Biochemist: How does a nanobody grip a site where greasy side chains and backbone hydrogen-bonding groups lie among charged residues? The target is the Tol-pal system-associated acyl-CoA thioesterase of Gammaproteobacteria.

Its sequence is: MCKEFSFNWPVRVYYEDTDAGGVVYYANYLKFYERARTEALRAAGFSQETLRNEENTIFVVSNINVSYRRPARLDDKLIVSLNIIKMARSYLIFQQQITCDDLLLSTAEVKVACVNADTMKPCQIPAQMQEKLTSLTV

The starting nanobody is: EVQLVESGGGLVQPGGSLTLSCAASGFLLGLLITAWYRQAPGKKRELVAYIEIDGKTNYMKSVKGRFTISRDNAKNSVYLQMNSLRAEDTAVYYCAAINLEEEESYWGQGTLVTVSS

Here is the predicted structure of the unmutated complex.
Amino acid sequence: MCKEFSFNWPVRVYYEDTDAGGVVYYANYLKFYERARTEALRAAGFSQETLRNEENTIFVVSNINVSYRRPARLDDKLIVSLNIIKMARSYLIFQQQITCDDLLLSTAEVKVACVNADTMKPCQIPAQMQEKLTSLTV
Amino acid sequence: EVQLVESGGGLVQPGGSLTLSCAASGFLLGLLITAWYRQAPGKKRELVAYIEIDGKTNYMKSVKGRFTISRDNAKNSVYLQMNSLRAEDTAVYYCAAINLEEEESYWGQGTLVTVSS
């Protein structure tokens, strides 16, 4: 059966995303995954700039595991999906995927740490943010 | 022995450019968060730019568009290209590599950048 995801973001593959053969560079999959996470946080009412300026807090990817199953190609309309599968005091784990026409192209598990900007040491995810992110948590 | 060694600092005129380099030995920068910090006289050290594990680059607002951070994993090095330098960019610049999973961080000794006529 279909896996339900809390957030989905459409991405069209452009020339700049591909090699000469029209195949998306592996590194650009990471950009698509990052865009979806950014847009999910924005939809929940947060931006990295606001958190840094007001809370001295940044979110950084500290670990990522990506599986590449099928290539994405020029002019594909991709759906980049995510759930939060763990919300700890100082980090989140996202489960993400990229599909095209319901075909699975890639999966990722992404750990995002909440850190103090001045020290790069872990800190607690702000409580207000935890509350708003529960809608993405499974 | 674990080291980060910065180089490339010096005196430069306003509007000029400078490239800072940071070479790591004794560990691999590859999957670590890598960053440049700076400390101006009489001020706190501040985060200037960093690269996340997935390669995303981030910049403080005052340097965005002028500075570029990059990493060359084959040379085990991180760089800061600084363009359109201003007097307020004068500081000691520190390279850092952070392993959040093991709660470890490595810091260089710093390289001085002076922007002056």

Structural biologist: It must bury nonpolar surface without stranding polar groups. Every structure and binding outcome here is computed, not measured. Numbering runs sequentially along each chain, without an antibody scheme, and each trial modifies the incumbent, the best design so far.

Biochemist: If Tyr50 to Arg, Ile53 to Val, Tyr59 to His and Ile98 to Met enter the binder, is the complex more or less stable?

Structural biologist: Less stable, by prediction, with no reliable pose. Tyr50 in CDR2 originally covers target Ile58, Val60 and Met120. Arginine may suit that greasy patch poorly, but the four substitutions cannot be separated.

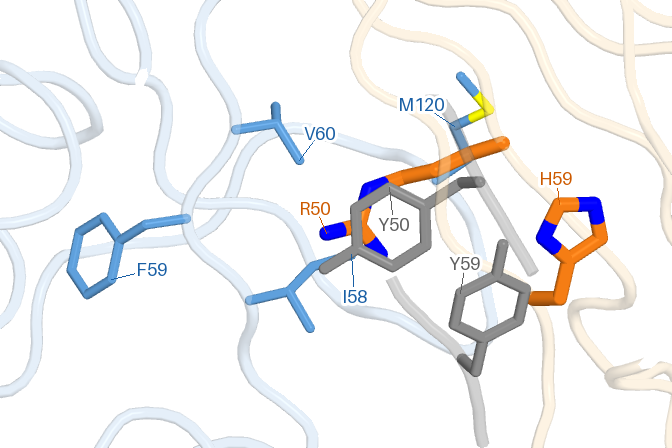
Tyr50 to Arg and Tyr59 to His, old side chains gray and new orange, with target Ile58, Val60 and Met120 in blue. Only one of the repeated predictions is pictured each time, with dashes for its possible hydrogen bonds; the text counts only contacts that most of the models share.

Biochemist: Suppose the incumbent acquires Ile33 to Leu. Which way does binding move?

Structural biologist: Probably nowhere; the prediction stays flat. This CDR1 side chain trades target Val60 for Met120, apparently an even hydrophobic exchange. The starting design stays.

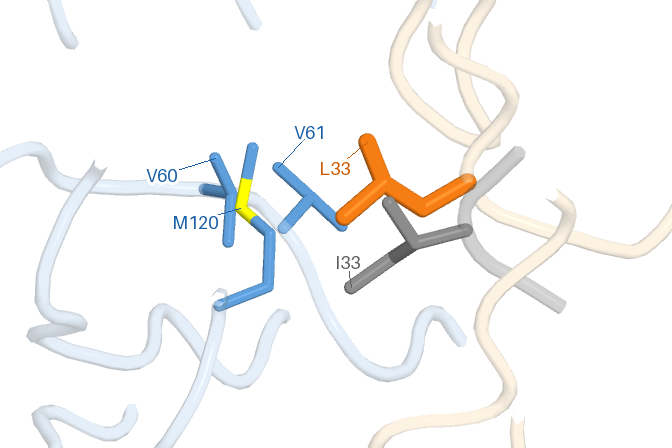
Ile33 to Leu, with target Val60 and Met120.

Biochemist: After Leu31 to Asp, Ile33 to Phe, Ile53 to Val and Glu101 to Asp, how well does it bind?

Structural biologist: Less well, the model suggests. Phe33 reaches both target Val60 and Met120, but binder Leu47 and Tyr50 lose that methionine. The shorter Asp101 keeps the salt bridge to target Lys111 while dropping a hydrogen bond to Ser62.

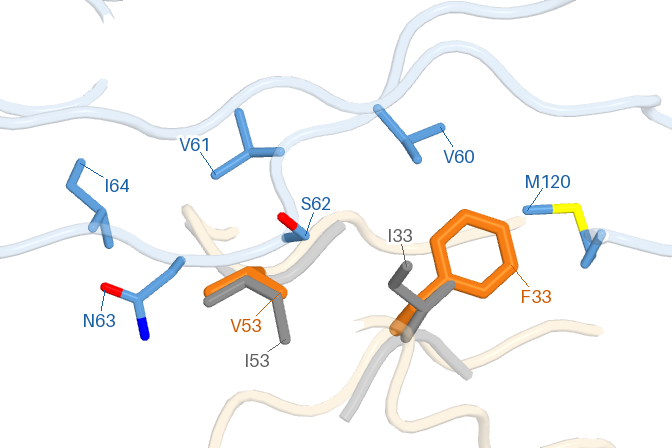
Ile53 to Val and Ile33 to Phe, with target Val60, Val61 and Met120.

Biochemist: Do Ile53 to Val, Lys56 to Ser, Ile98 to Leu and Leu100 to Phe strengthen or weaken binding?

Structural biologist: They are predicted to strengthen it, and all four carry forward. In CDR3, Phe100 adds target Ser90, Tyr91, Lys111 and Ala113 to its neighbours, while Leu98 takes over target Val115. Val53 forms a backbone-to-backbone hydrogen bond with target Val61. Together these plausibly outweigh the lost salt bridge from Lys56 to target Glu34.

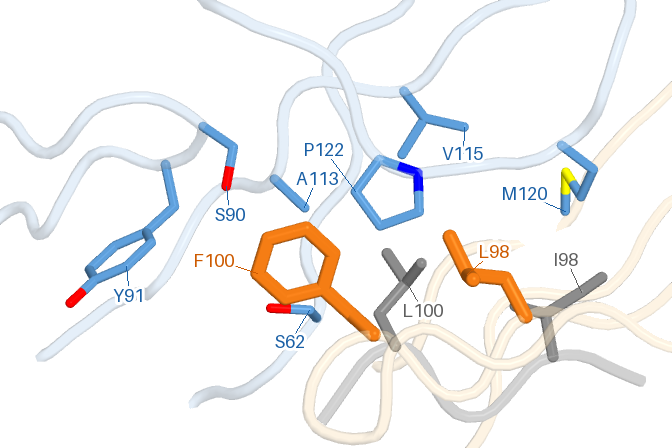
Leu100 to Phe and Ile98 to Leu, with target Tyr91, Ala113, Val115 and Met120.

Biochemist: With Ile33 to Leu, Ala96 to Leu, Leu98 to Asp and Glu101 to Asp, is the complex more or less stable?

Structural biologist: Far less stable in the prediction, and its arrangement is uncertain. Replacing Leu98 with a carboxylate beside the target's nonpolar Val115 and Met120 is one likely cost.

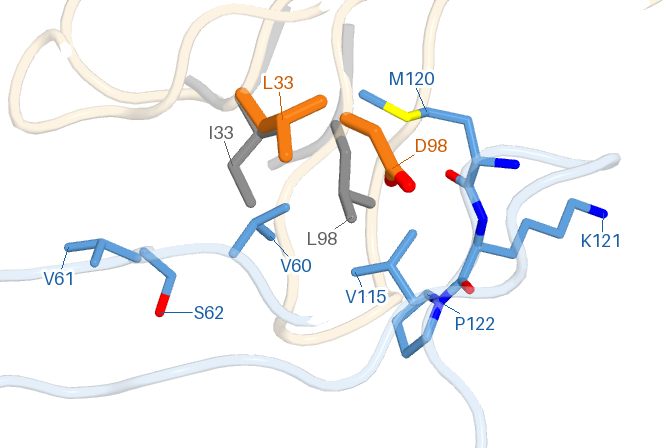
Ile33 to Leu and Leu98 to Asp overlaid on the earlier pose, with target Val60, Val115 and Met120.

Biochemist: Where does binding go with Ile33 to Leu, Glu52 to Asp and Val53 to Ile?

Structural biologist: Sharply downward, as modelled. Asp52 still hydrogen-bonds to the backbone of target Val61, but Ile53 loses its own backbone bond there and its contact with target Ser62. Binder Tyr50 also leaves target Val60, so CDR2 may fit less snugly.

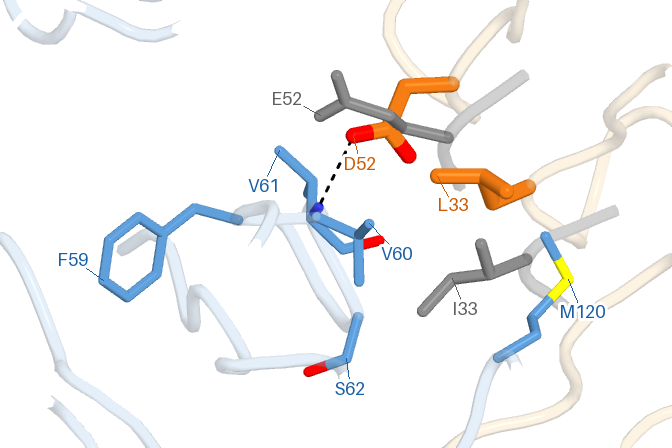
Glu52 to Asp and Ile33 to Leu, with target Val60, Val61 and Met120.

Biochemist: How well does it bind after Ala35 to Phe, Tyr50 to His, Asp54 to Glu and Ser56 to Leu?

Structural biologist: Predicted binding is poorer. The smaller His50 loses target Ile58, and Glu54, despite keeping the charge, loses the salt bridge to target Arg37. Leu56's new packing against target Leu30 and Glu34 apparently cannot compensate.

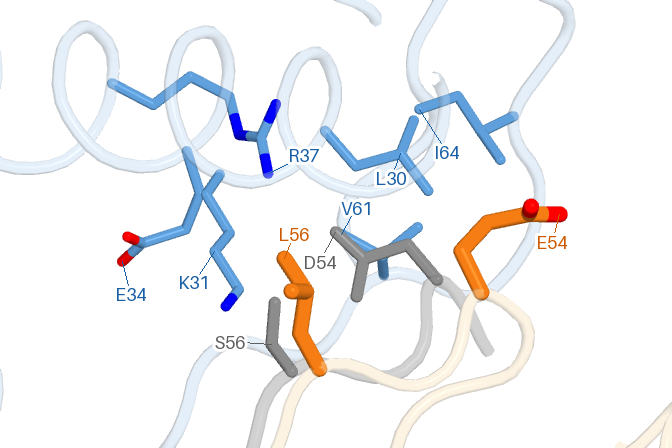
Asp54 to Glu and Ser56 to Leu, with target Leu30, Glu34 and Arg37.

Biochemist: Is binding stronger or weaker with Thr34 to Trp, Val53 to Thr, Asp54 to Ile and Glu103 to Trp?

Structural biologist: It is predicted to be weaker. Thr53, valine's polar lookalike, has no lasting hold on the target, and Ile54 cannot pair with target Arg37. Neither tryptophan finds a new partner for its bulk.

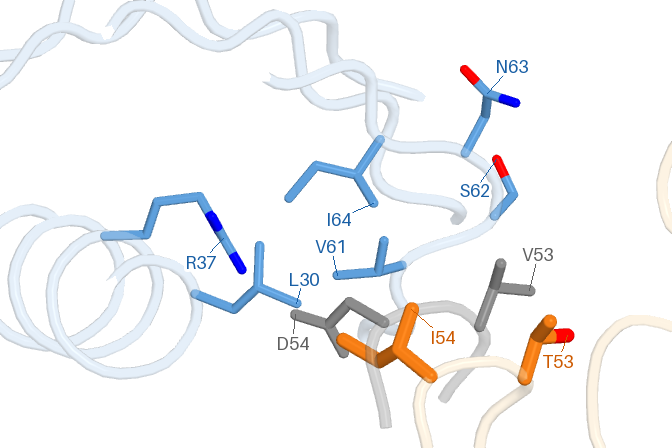
Asp54 to Ile and Val53 to Thr, with target Arg37, Val61 and Ser62.

Biochemist: If Thr34 to Leu, Glu52 to Ile, Val53 to Thr and Asp54 to Phe go in, how does the complex's stability change?

Structural biologist: It is expected to fall steeply, and no trustworthy pose emerges. Removing both CDR2 carboxylates may matter, since they engage the target's Val61 backbone and Arg37 in the incumbent.

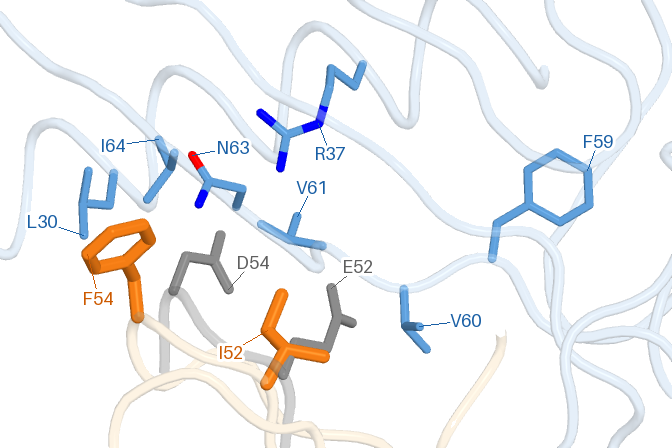
Asp54 to Phe and Glu52 to Ile overlaid on the earlier pose, with target Arg37, Val60 and Val61.

Biochemist: Which direction does binding take with Val53 to Lys alone?

Structural biologist: Downward, by prediction. The backbone hydrogen bond to target Val61 survives, but packing against that residue disappears. A compact, branched hydrocarbon seems to fit better than a long, charged chain.

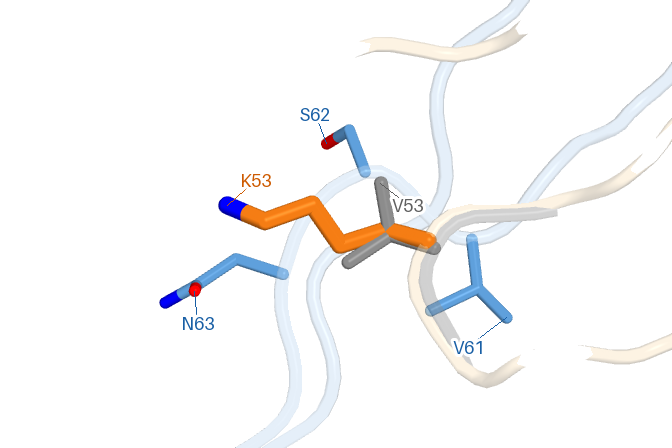
Val53 to Lys, with target Val61, Ser62 and Asn63.

Biochemist: After Glu52 to Val, how well does it bind?

Structural biologist: Less well, as computed. Valine still touches target Val60, but its side chain cannot hydrogen-bond to the Val61 backbone, suggesting that this polar link matters.

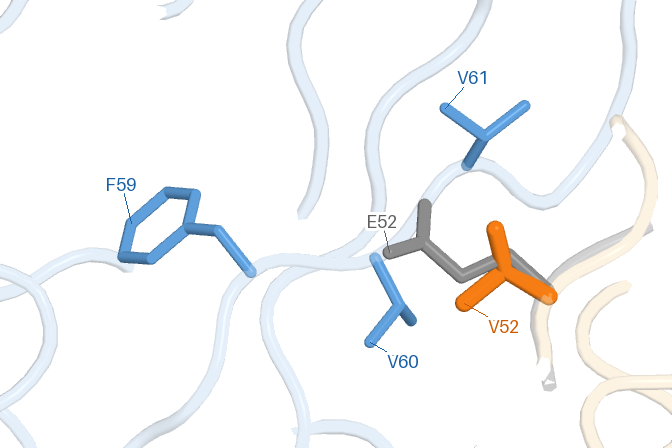
Glu52 to Val, with target Phe59, Val60 and Val61.

Biochemist: Do Thr34 to Met, Glu52 to Asp and Phe100 to Leu strengthen or weaken binding?

Structural biologist: They are predicted to weaken it greatly. Leu100 lacks the ring's reach to target Ser90, Tyr91 and Lys111, and binder Glu101 loses its salt bridge. Asp52 keeps its hydrogen bond, yet features in a second large drop, so it may share the blame.

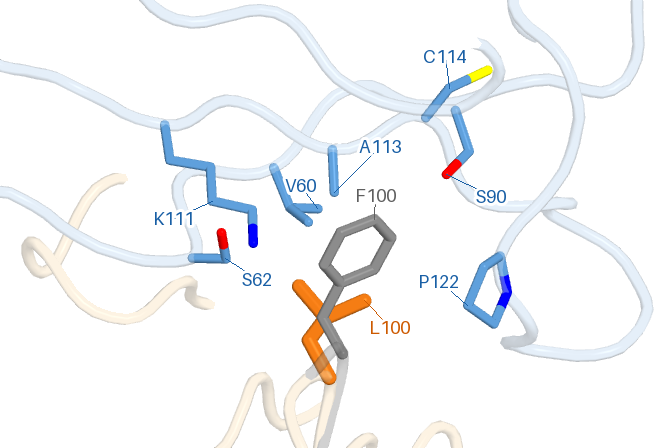
Phe100 to Leu, with target Ser90, Lys111, Ala113 and Pro122.

Biochemist: Does Leu98 to Glu leave the complex more or less stable?

Structural biologist: Far less stable in the model, without a dependable pose. This isolates position 98: a carboxylate against target Val115 and Met120 would presumably shed water without gaining a polar partner.

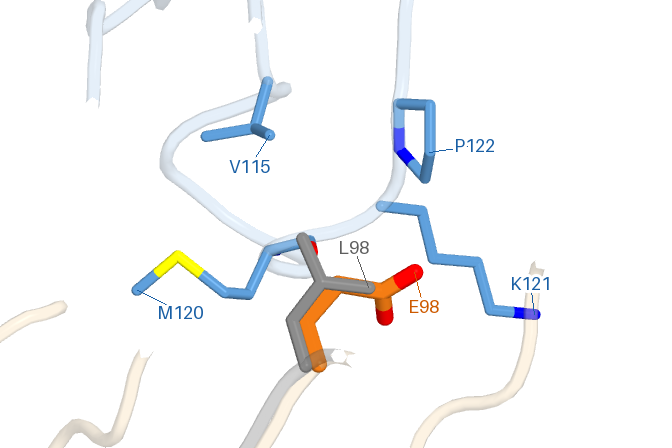
Leu98 to Glu, with target Val115 and Met120.

Biochemist: Suppose the incumbent acquires Leu98 to Phe, Phe100 to Arg and Ser105 to Phe. Where does binding move?

Structural biologist: Far downward, by prediction, leaving the new contacts uncertain. Phe98 may crowd leucine's niche, Arg100 puts charge where a ring packs, and Phe105 lacks the hydroxyl that bonds to the backbone of target Met120.

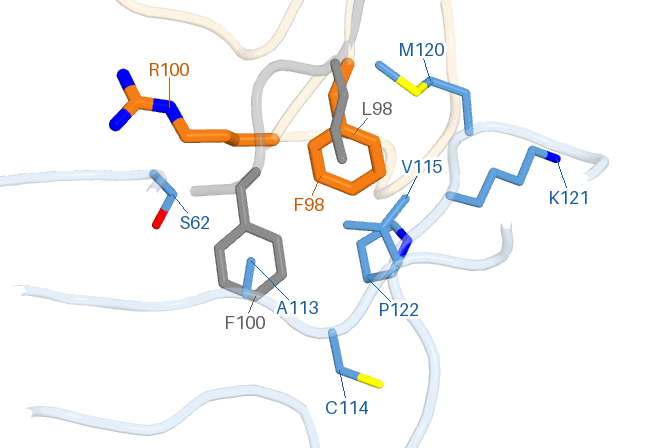
Phe100 to Arg and Leu98 to Phe overlaid on the earlier pose, with target Ala113, Val115 and Met120.

Biochemist: How well does it bind after Leu31 to Glu?

Structural biologist: Better, the model predicts, making this the incumbent. Neither version of this CDR1 residue steadily touches the target, and binder Ala35 loses target Met120, so the contacts do not explain the gain.

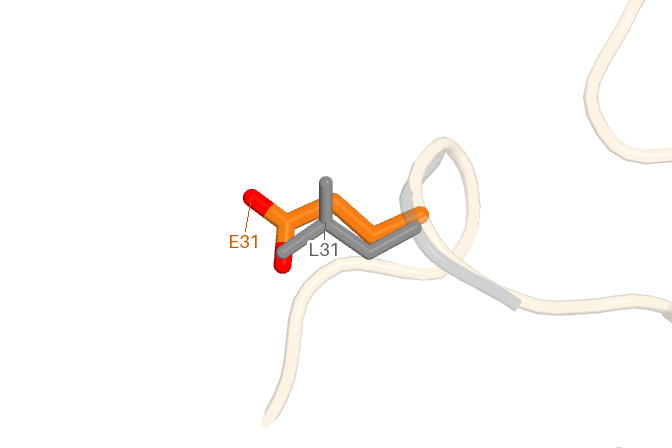
Leu31 to Glu, with no target residue near enough to draw.

Biochemist: Do Leu32 to Gly, Ile33 to Leu and Asp54 to Ala strengthen or weaken binding?

Structural biologist: They are predicted to strengthen it, and all three are kept. Position 32 still makes no steady contact, and Leu33 holds target Val60 and Met120. Binder Ala35 regains that methionine, Phe100 shifts from target Ser90 and Tyr91 toward Val60, and binder Ser105 hydrogen-bonds to the backbone of target Thr119. However, the salt bridge to target Arg37 and binder Val53's backbone bond both vanish. Glycine may let the loops resettle, but no substitution earns sole credit.

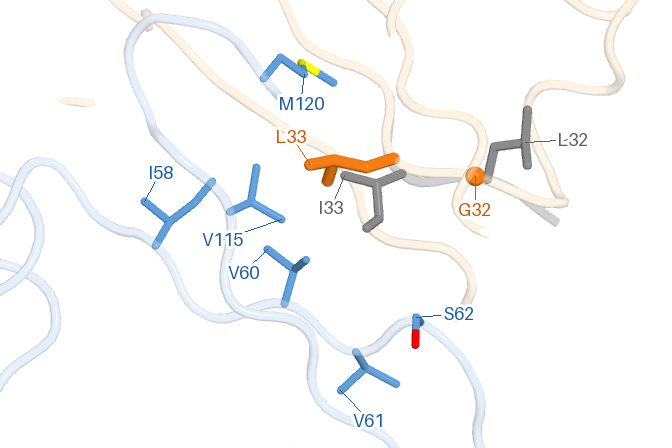
Ile33 to Leu and Leu32 to Gly, with target Val60, Ser62 and Met120.

Biochemist: With Leu33 to Arg, Ala35 to Thr and Tyr59 to Leu, is the complex more or less stable?

Structural biologist: Much less stable, as computed, with no convincing pose. Arg33 and Thr35 would bring charge and polarity to the target's Val60 and Met120 patch, a plausible mismatch. The incumbent stands.

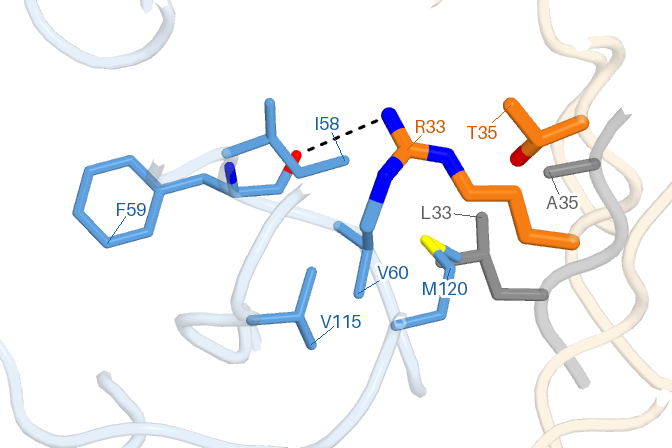
Leu33 to Arg and Ala35 to Thr, with target Val60 and Met120.

Biochemist: Which design comes out best overall?

Structural biologist: The one carrying Glu31, Gly32, Leu33, Val53, Ala54, Ser56, Leu98 and Phe100. Its interface is confidently modelled, and its predicted binding is far better than the starting design's.

Its sequence is: EVQLVESGGGLVQPGGSLTLSCAASGFLLGEGLTAWYRQAPGKKRELVAYIEVAGSTNYMKSVKGRFTISRDNAKNSVYLQMNSLRAEDTAVYYCAALNFEEEESYWGQGTLVTVSS

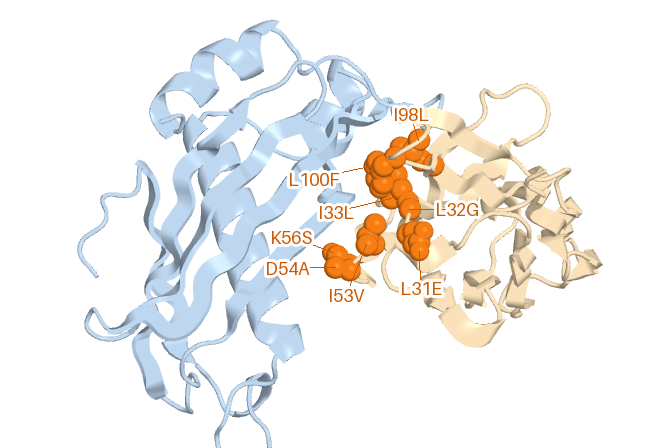
The final complex, target pale blue and binder pale orange, with side chains that differ from the start as orange spheres.

Biochemist: What does this target want from a binder?

Structural biologist: The predictions favor nonpolar cover for the target's Ile58, Val60, Ala113, Val115, Met120 and Pro122. The binder supplies it through aliphatic residues at 33 and 98, small Ala35, and aromatic rings at 50 and 100, with compact Val53 beside target Ser62. They also favor hydrogen bonds to the target's backbone, from binder Glu52 to Val61, framework Tyr37 to Ala117, and Ser105 to Thr119. The salt bridges from binder positions 54 and 56 appear dispensable.

The predictions disfavor an acid at 98, lysine at 53 and valine at 52. Less certainly, because they come only in combinations, they also argue against aspartate at 52 and arginine at 33, 50 or 100.